Binder variants against a Sulfobacillus antibiotic biosynthesis monooxygenase, change by change

The target is an antibiotic biosynthesis monooxygenase from Sulfobacillus, and the sequence shown may be just one domain of it.

Target sequence: MVVLTAHYVTRPEDTDAILTDLATMTELVRMHEPGCAEYRVLRRVDQPHELLLYEAYQDQAALEAHSATAYFQEIVLGRIVPRLISRERTLWTVAGDPV

The binder is an 80-residue miniprotein, and this is the starting parent: QLELNLSEEDIEQVKEYALKQFDKYEKEGKNREIARRFKELFLKYMKEDPAKAFYLFDLFELYIDSGQVEKALETLKEFQ

Here is the predicted structure of the unmutated complex.
């Protein structure tokens, strides 16, 4: 299992539009990506313009398939990322799994 | 002017998507010259100020997708 966390810092005026786009992404992933076990959007309690995406994929191929979808390109690359103040992604494995 | 603090990988991925979109609109023919001019400005700003380039791309898609050709032309004049 490959886990990705993505920390988004948004401008406060953009946060709601980005959350709407992420809700659309969540539904598309649920409908089209059986290799994605979790796709969760979290909002920071004390800094509500900061978001954390928790994404779990069965393997590296499932993660790569996610990034290759037309809707990822259109929504994430075309709408979300260019509006972020920053985006920091970190990859994780389940503790004890082979690297 | 928009300020971005994105990784080089993120900037490159957005740049590649934007270039693909400009090429698509140029090939579809209806707004060929506008798409070509936006692409030239986009590439210029990608070297100097990526935040401005991304803003330019957002305006291009907004105005072309909504048929606002005159606003697209005004944007080109503003960013010259």
């Amino acid at each position: 299992m490959v886990v990705l966390t993505a920390h988004y810092v948004t401008r406060p005026e953009d946060t709601d539009a980005i959350l709407t786009d992420l809700a659309t992404m969540t539904e598309l992933v649920r409908m089209h990506e059986p290799g994605c076990a979790e796709y969760r959007v979290l909002r920071r309690v004390d800094q509500p313009h900061e978001l954390l995406l928790y994404e779990a994929y069965q393997d590296q191929a499932a993660l790569e398939a996610h990034s290759a979808t037309a809707y990822f390109q259109e929504i994430v690359l075309g709408r979300i990322v260019p509006r972020l103040i920053s985006r920091e992604r970190t990859l994780w494995t389940v503790a004890g799994d082979p690297v | 002017q928009l300020e971005l603090n994105l990784s080089e990988e993120d900037i490159e991925q957005v740049k590649e998507y934007a270039l693909k979109q400009f090429d698509k609109y140029e090939k579809e023919g209806k707004n060929r010259e506008i798409a070509r001019r936006f692409k030239e400005l986009f590439l210029k700003y990608m070297k100097e100020d990526p935040a401005k380039a991304f803003y330019l791309f957002d305006l291009f898609e907004l105005y072309i997708d909504s048929g606002q050709v005159e606003k697209a032309l005004e944007t080109l004049k503003e960013f010259q």

Every structure and binding outcome below is computed; nothing here has been measured in a lab.

The first variant carries F57W and D65R, both on the binder's helix 3. Tried together, they make predicted binding to the target rise by a large margin, so both carry forward into the parent. F57 only grazes the target's G78. W57 hydrogen-bonds through its side chain to the backbone of G78 and lies against P82. R65 lightly touches E74, where D65 has no steady contact. The larger aromatic ring probably helps by covering more nonpolar surface, but the pair isn't separated here.

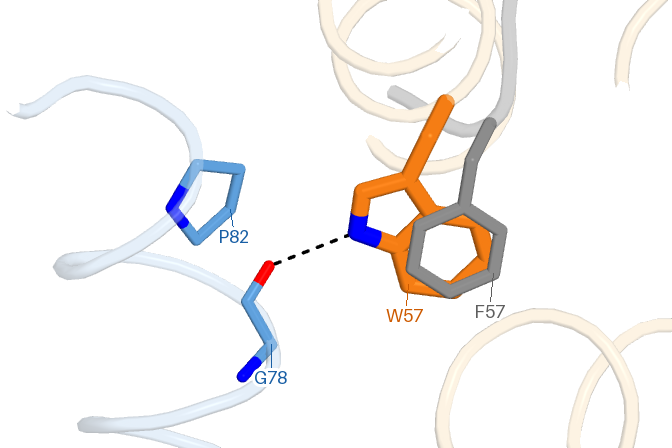
Close-up of F57W near target residues G78 and P82, with the old side chain in gray, the new one in orange and the target in blue. The close-ups each come from a single predicted structure, whose polar contacts are dashed; the discussion ignores those that don't recur across predictions.

Next come L6T in the N-terminal loop, plus E9Y and Y17K on helix 1. Summary for the trio: a large setback, per the model, and the parent stays. In the parent, L6 sits against the target's V81 and S86, E9 pairs with R89, and Y17 covers Q73, E74 and G78. The variant has no reliable predicted pose, so there are no new contacts to read. Losing a greasy residue, a negative charge and an aromatic ring together plausibly hurts, but the shares can't be split.

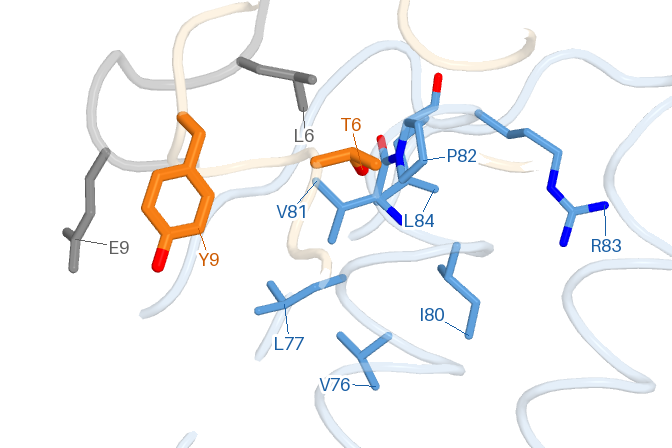
Close-up of L6T and E9Y, the variant laid onto the earlier design's pose, near target residues including L77, V81 and P82.

Another variant combines D10R on helix 1 with F54Y and E61D on helix 3. Incorporating these is predicted to reduce affinity greatly, so none is kept. D10 bridges to the target's R87 and R89 and touches V81. In a different pose, R10 ends up near G78 and R79, and Y54 trades P82 for light touches on Q73 and L77. D61 does pick up salt bridges with R87 and R89, yet the total is far worse. Swapping negative for positive beside an arginine-rich patch is a likely contributor.

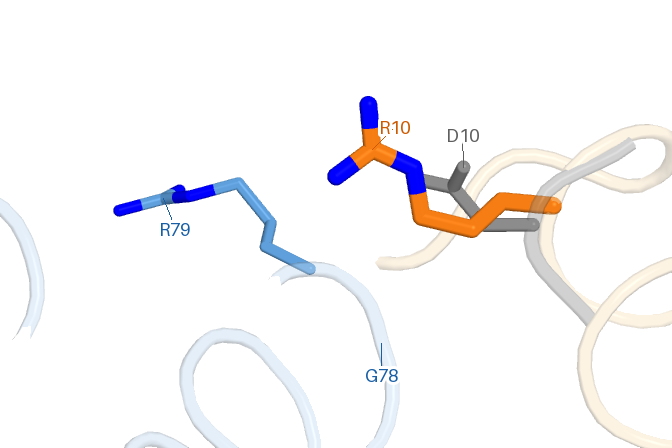
Close-up of D10R, the old binder laid onto the new pose, near target residues G78 and R79.

Q1Y, at the very start of the chain, is paired with V14I on helix 1. Carrying both, the binder forms a predicted interaction much weaker than the parent's, and the parent stands. Residue 1 has no steady target contact before or after, and I14 rests on V81 and P82 just as V14 does. The contacts simply don't explain this drop.

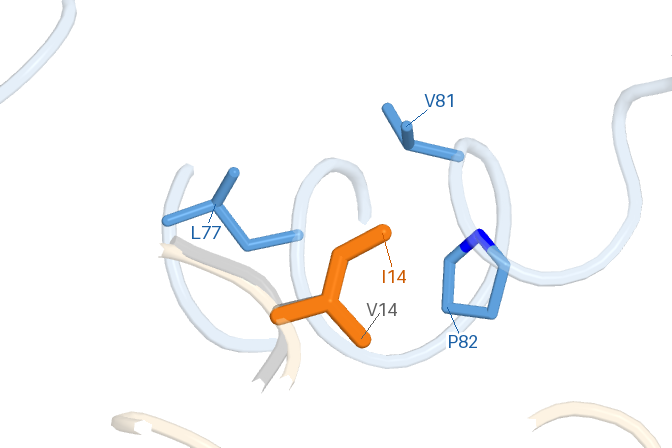
Close-up of V14I near target residues L77, V81 and P82.

Now L6F in the loop with W57F on helix 3. Tried together, they make binding drop a long way, per model, and neither is adopted. The pose changes: F6 leaves V81 and S86 for Q73 and E74, while F57 has no steady contact, giving up W57's hydrogen bond to G78 and its packing on P82. Phenylalanine can't make that side-chain hydrogen bond, which may be part of the loss.

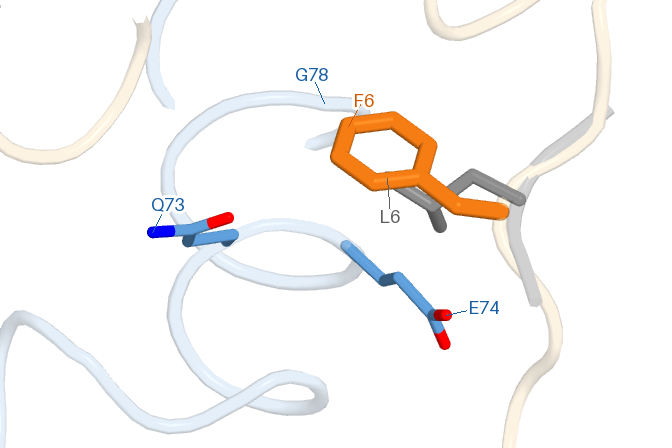
Close-up of L6F, the old binder laid onto the new pose, near target residues Q73, E74 and G78.

L6E is a single change at the same loop position. Summary: a large setback, as predicted, so L6 stays. The parent's leucine lies against V81 and S86, while the variant gets no trustworthy pose. A charged side chain is a poor replacement for a greasy one beside V81, which is the likely reason.

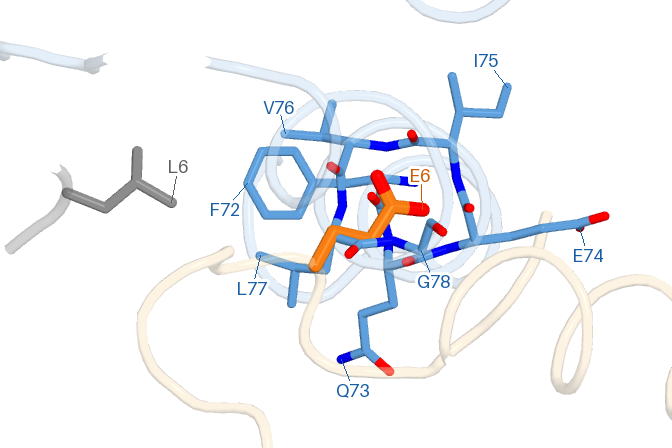
Close-up of L6E, the variant laid onto the earlier design's pose, near target residues including Q73, E74 and L77.

This variant joins L6V in the loop to D10E and Q13M on helix 1. Incorporating all three is expected to cut affinity heavily, and the parent is unchanged. In a different pose, V6 contacts E74 instead of V81 and S86, E10 grazes G78 and R79 instead of bridging to R87 and R89, and M13 moves from L77 to P82. E10 keeps the negative charge but not the bridges. The three effects can't be told apart.

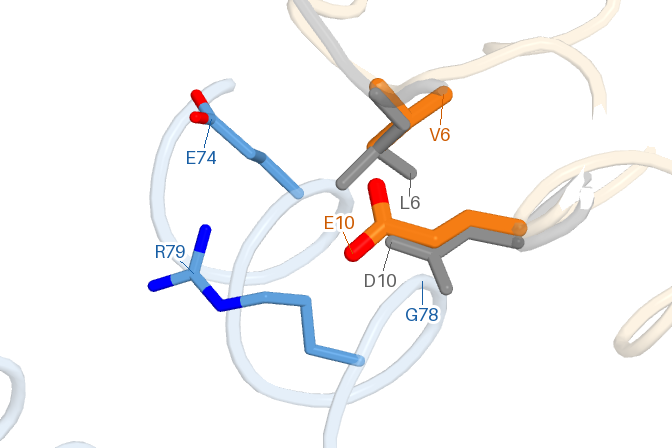
Close-up of L6V and D10E, the old binder laid onto the new pose, near target residues E74, G78 and R79.

V14Y and Y17Q on helix 1 go in with F54V on helix 3. Carrying them, the binder has a modelled interaction far weaker than the parent's, so they are dropped. Y14 keeps V81 and P82 and even adds a side-chain hydrogen bond to the backbone of L77. But the pose is different, Q17 only brushes V81 and L84, and V54 meets L77 rather than P82. Losing two aromatic rings probably costs more than one hydrogen bond returns.

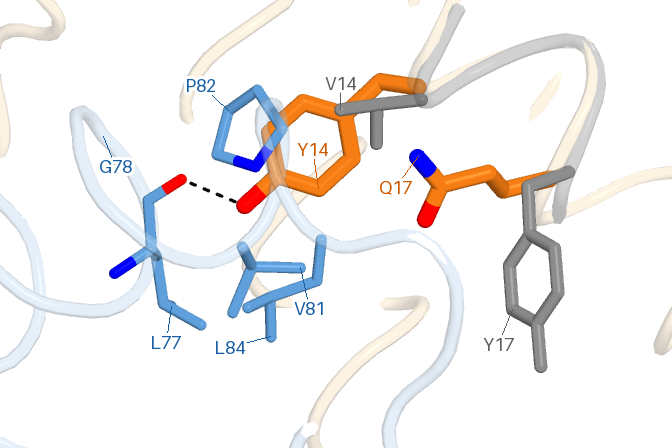
Close-up of V14Y and Y17Q, the old binder laid onto the new pose, near target residues including L77, V81 and P82.

The next set is E3K in the loop, E9W on helix 1 and W57Q on helix 3. Tried as a set, they make binding fall sharply, per model, and the parent holds. All three positions lose their target contacts in a different pose: E3's light touch on I85, E9's salt bridge with R89, and W57's contacts with G78 and P82. Tryptophan has no charge to offer R89, a plausible part of the problem.

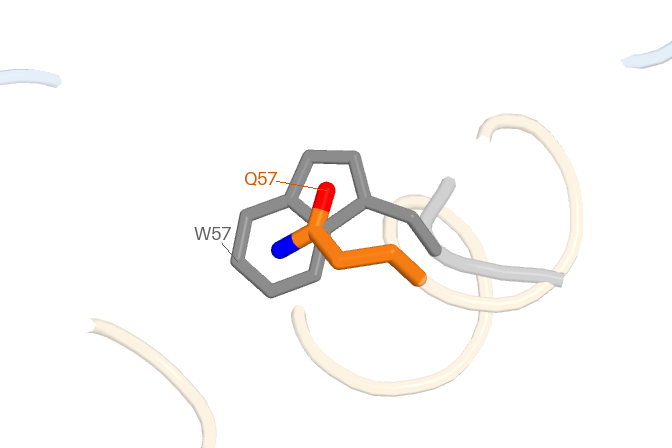
Close-up of W57Q, the old binder laid onto the new pose, with no target residue close enough to be drawn.

Here L4M in the loop meets V14F on helix 1. Summary for the pair: a plain setback, in the model's view, and neither is kept. M4 still grazes L84 and I85 but no longer R11. F14 keeps P82 and loses V81, and nearby D10 also comes off V81. E3 gains a backbone hydrogen bond to R11 and packing on I85, which doesn't rescue the score. The bulkier ring may fit less well beside V81.

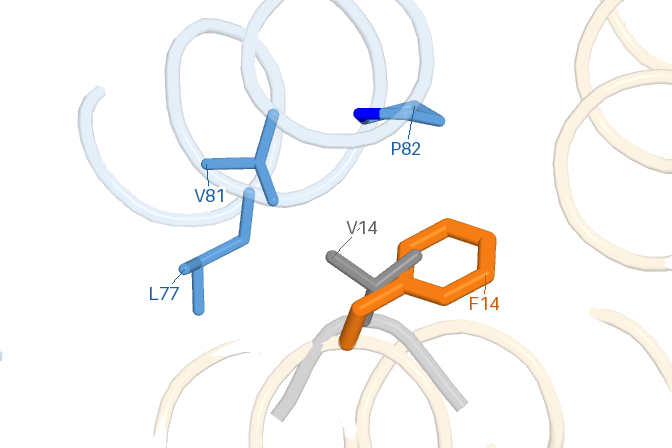
Close-up of V14F near target residues L77, V81 and P82.

Y17M on helix 1 is combined with F54M and E61V on helix 3. Incorporating them is predicted to weaken affinity greatly, so the parent stays. The pose shifts: M17 leaves Q73, E74 and G78 for V81, L84 and S86, M54 swaps P82 for L77 and V81, and V61 lies against R89. There is plenty of contact, but of a different kind, with two aromatic rings and a negative charge gone.

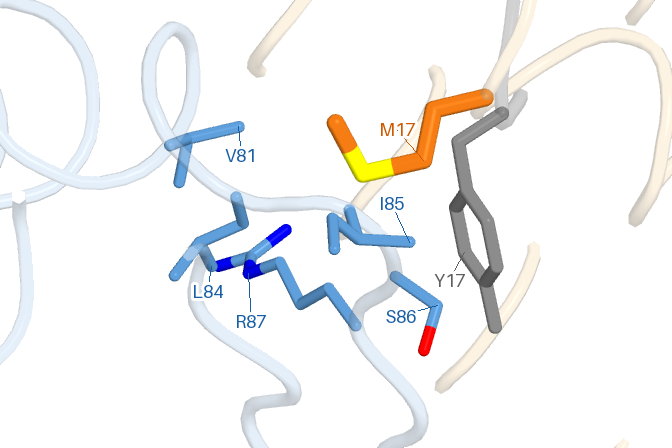
Close-up of Y17M, the old binder laid onto the new pose, near target residues including V81, L84 and S86.

L6A, alone, trims the loop leucine to a methyl group. The interaction it forms is predicted to be much weaker than the parent's, and L6 remains. The variant has no dependable pose, so its contacts can't be read. Alanine is still nonpolar, which suggests that side-chain size matters here as well as greasiness.

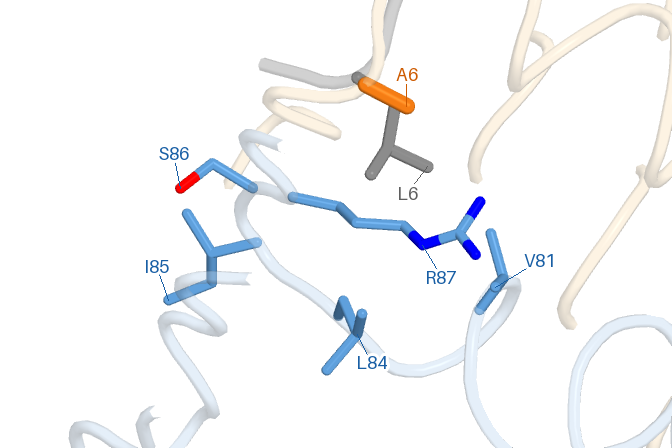
Close-up of L6A, the variant laid onto the earlier design's pose, near target residues including V81, I85 and S86.

D58V is a single change on helix 3. Tried alone, it makes binding to the target rise plainly, per model, and V58 joins the parent. D58 lies against the target's R83; V58 keeps that contact and adds P82. Elsewhere, the binder's E61 gains a salt bridge with R79, and R65 now packs on R79. A nonpolar side chain beside a proline is a sensible exchange.

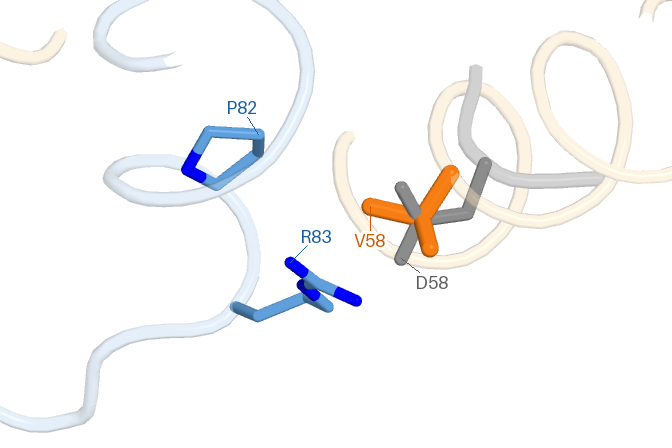
Close-up of D58V near target residues P82 and R83.

On that updated parent, L6Y in the loop goes with E61Y on helix 3. Summary: a large setback, by prediction, and both are left out. L6 sits against V81, S86 and R87, and E61 pairs with R79; the variant has no reliable pose to replace either. Removing E61's negative charge would cost the bridge, but residue 6 changes too, so the blame is shared.

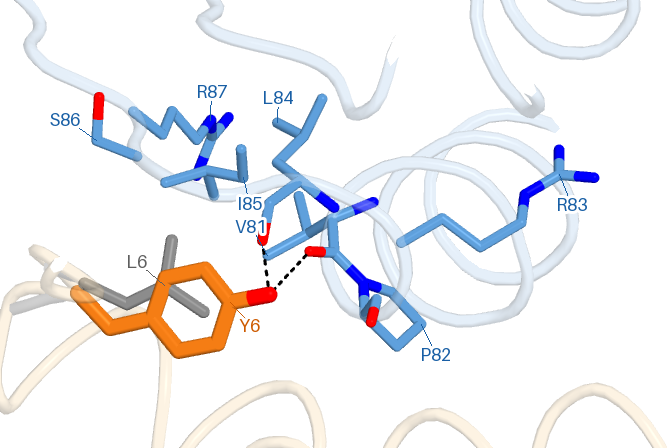
Close-up of L6Y near target residues including V81, S86 and R87.

Y17M returns, this time by itself. Incorporating it is predicted to reduce affinity by a large margin, so Y17 stays. M17 keeps only Q73, losing E74 and G78, and the R79 contacts of E61 and R65 vanish as well. The loop residue N5 gains hydrogen bonds to S86, R87 and E88, yet they don't compensate. The loss of the aromatic ring is the likely driver.

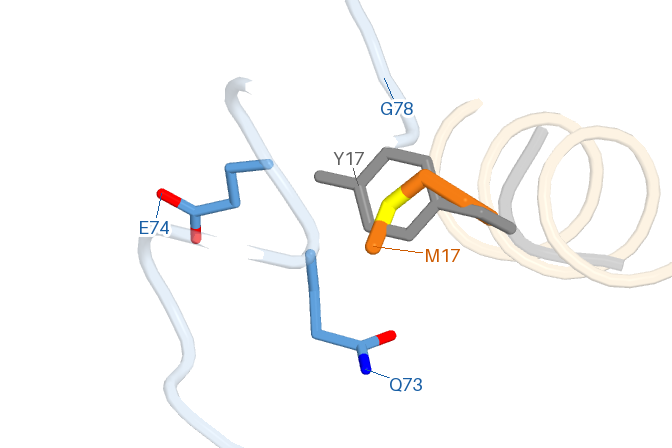
Close-up of Y17M near target residues Q73, E74 and G78.

E3K in the loop, K27A on helix 1 and Y55R on helix 3 form the next variant. The interaction is predicted to be plainly stronger than the parent's, and all three changes carry forward. None makes a new direct contact: K3 grazes I85 as E3 does, and 27 and 55 touch nothing steadily. N5 gains those same hydrogen bonds to S86, R87 and E88, while R65 loses its packing on R79. How the changes bring this about isn't clear from the contacts.

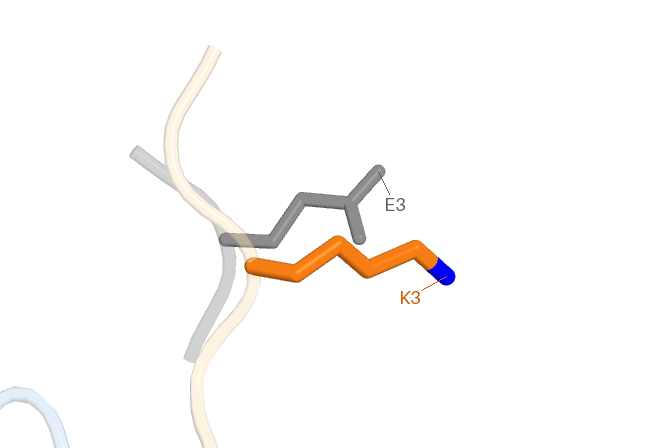
Close-up of E3K, with no target residue close enough to be drawn.

Q21K on helix 1, F38A on helix 2 and F79Y on helix 4 are tried together. Binding to the target holds about steady, per model, and the parent is kept. None of the three positions has a steady target contact before or after. R55 does gain a salt bridge with the target's D14, but it also sits near R11, and those like charges may offset the gain.

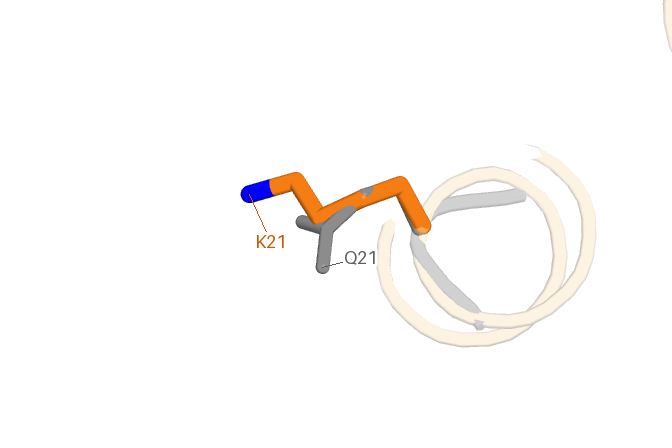
Close-up of Q21K, with no target residue close enough to be drawn.

Now E33D on helix 2 with E61D on helix 3. Summary for the two: a large setback, as modelled, and neither is kept. Residue 33 has no steady target contact either way. E61 grazes R79, while D61 forms a salt bridge with R89 in a different pose. The charge is the same but the side chain is shorter, so reach may matter; the contacts alone don't settle it.

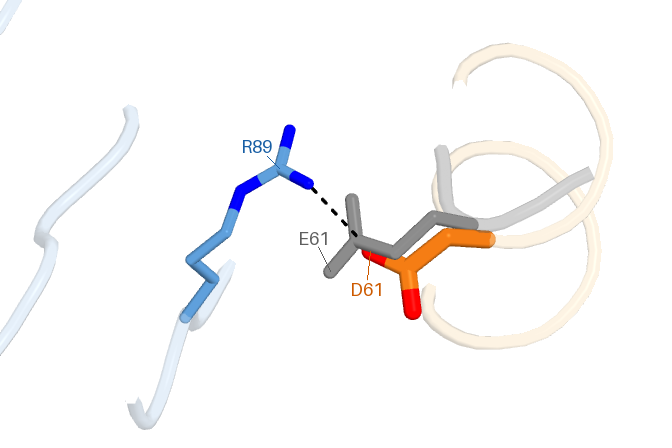
Close-up of E61D, the old binder laid onto the new pose, near target residue R89.

L2D puts a negative charge in the loop near the start of the chain. Incorporating it is not expected to alter affinity noticeably, so the parent keeps L2. The leucine lightly touches R11 and I85, and D2 forms a salt bridge with R11. The new charge pairing may do little more than replace the nonpolar contact it gives up.

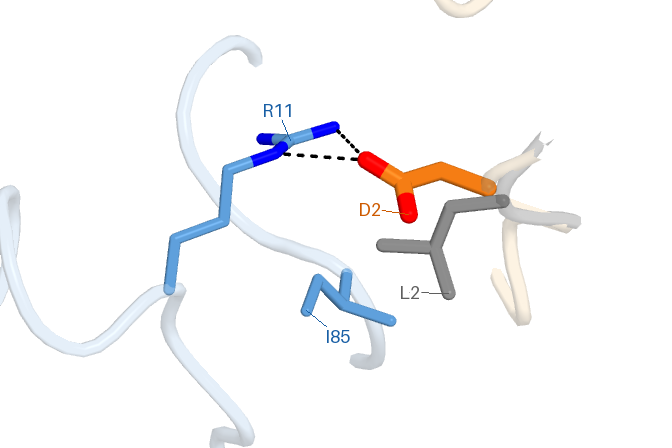
Close-up of L2D near target residues R11 and I85.

The best design overall is the parent carrying F57W, D65R, D58V, E3K, K27A and Y55R, predicted to bind far better than the start: QLKLNLSEEDIEQVKEYALKQFDKYEAEGKNREIARRFKELFLKYMKEDPAKAFRLWVLFELYIRSGQVEKALETLKEFQ

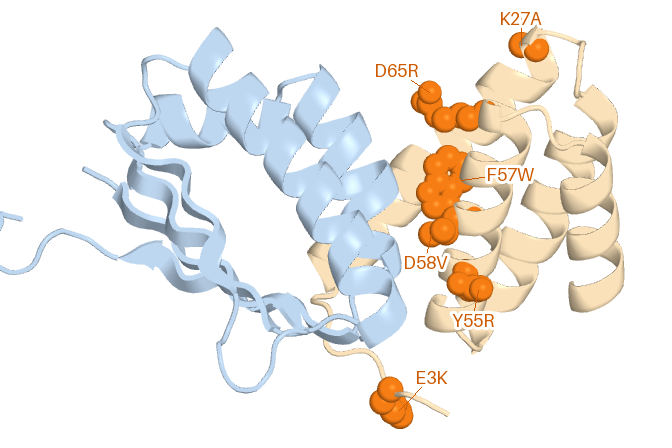
The whole final complex, with the target in pale blue, the binder in pale orange and the side chains that differ from the start as orange spheres.

So what does this target want? The predictions favor a leucine at loop position 6, against V81, S86 and R87. Alanine and glutamate each fail there alone, and every other replacement fails in company. Y17 should stay aromatic over Q73, E74 and G78, since methionine alone costs a lot. On helix 3, the predictions favor valine at 58, beside P82 and R83, and tryptophan at 57, for G78 and P82, though its gain arrives alongside D65R.

The arginines at R87 and R89 suit negative partners, and E9 and D10 supply them. Every variant that changes either one does far worse, though always with other changes aboard. The same doubt covers V14 and F54, which are best left as they are, and E61, where even aspartate sits in losing sets. What to avoid is swapping the buried greasy or aromatic residues for small or polar ones, putting positive charge at position 10, and counting a new hydrogen bond or salt bridge as a gain when the pose has moved.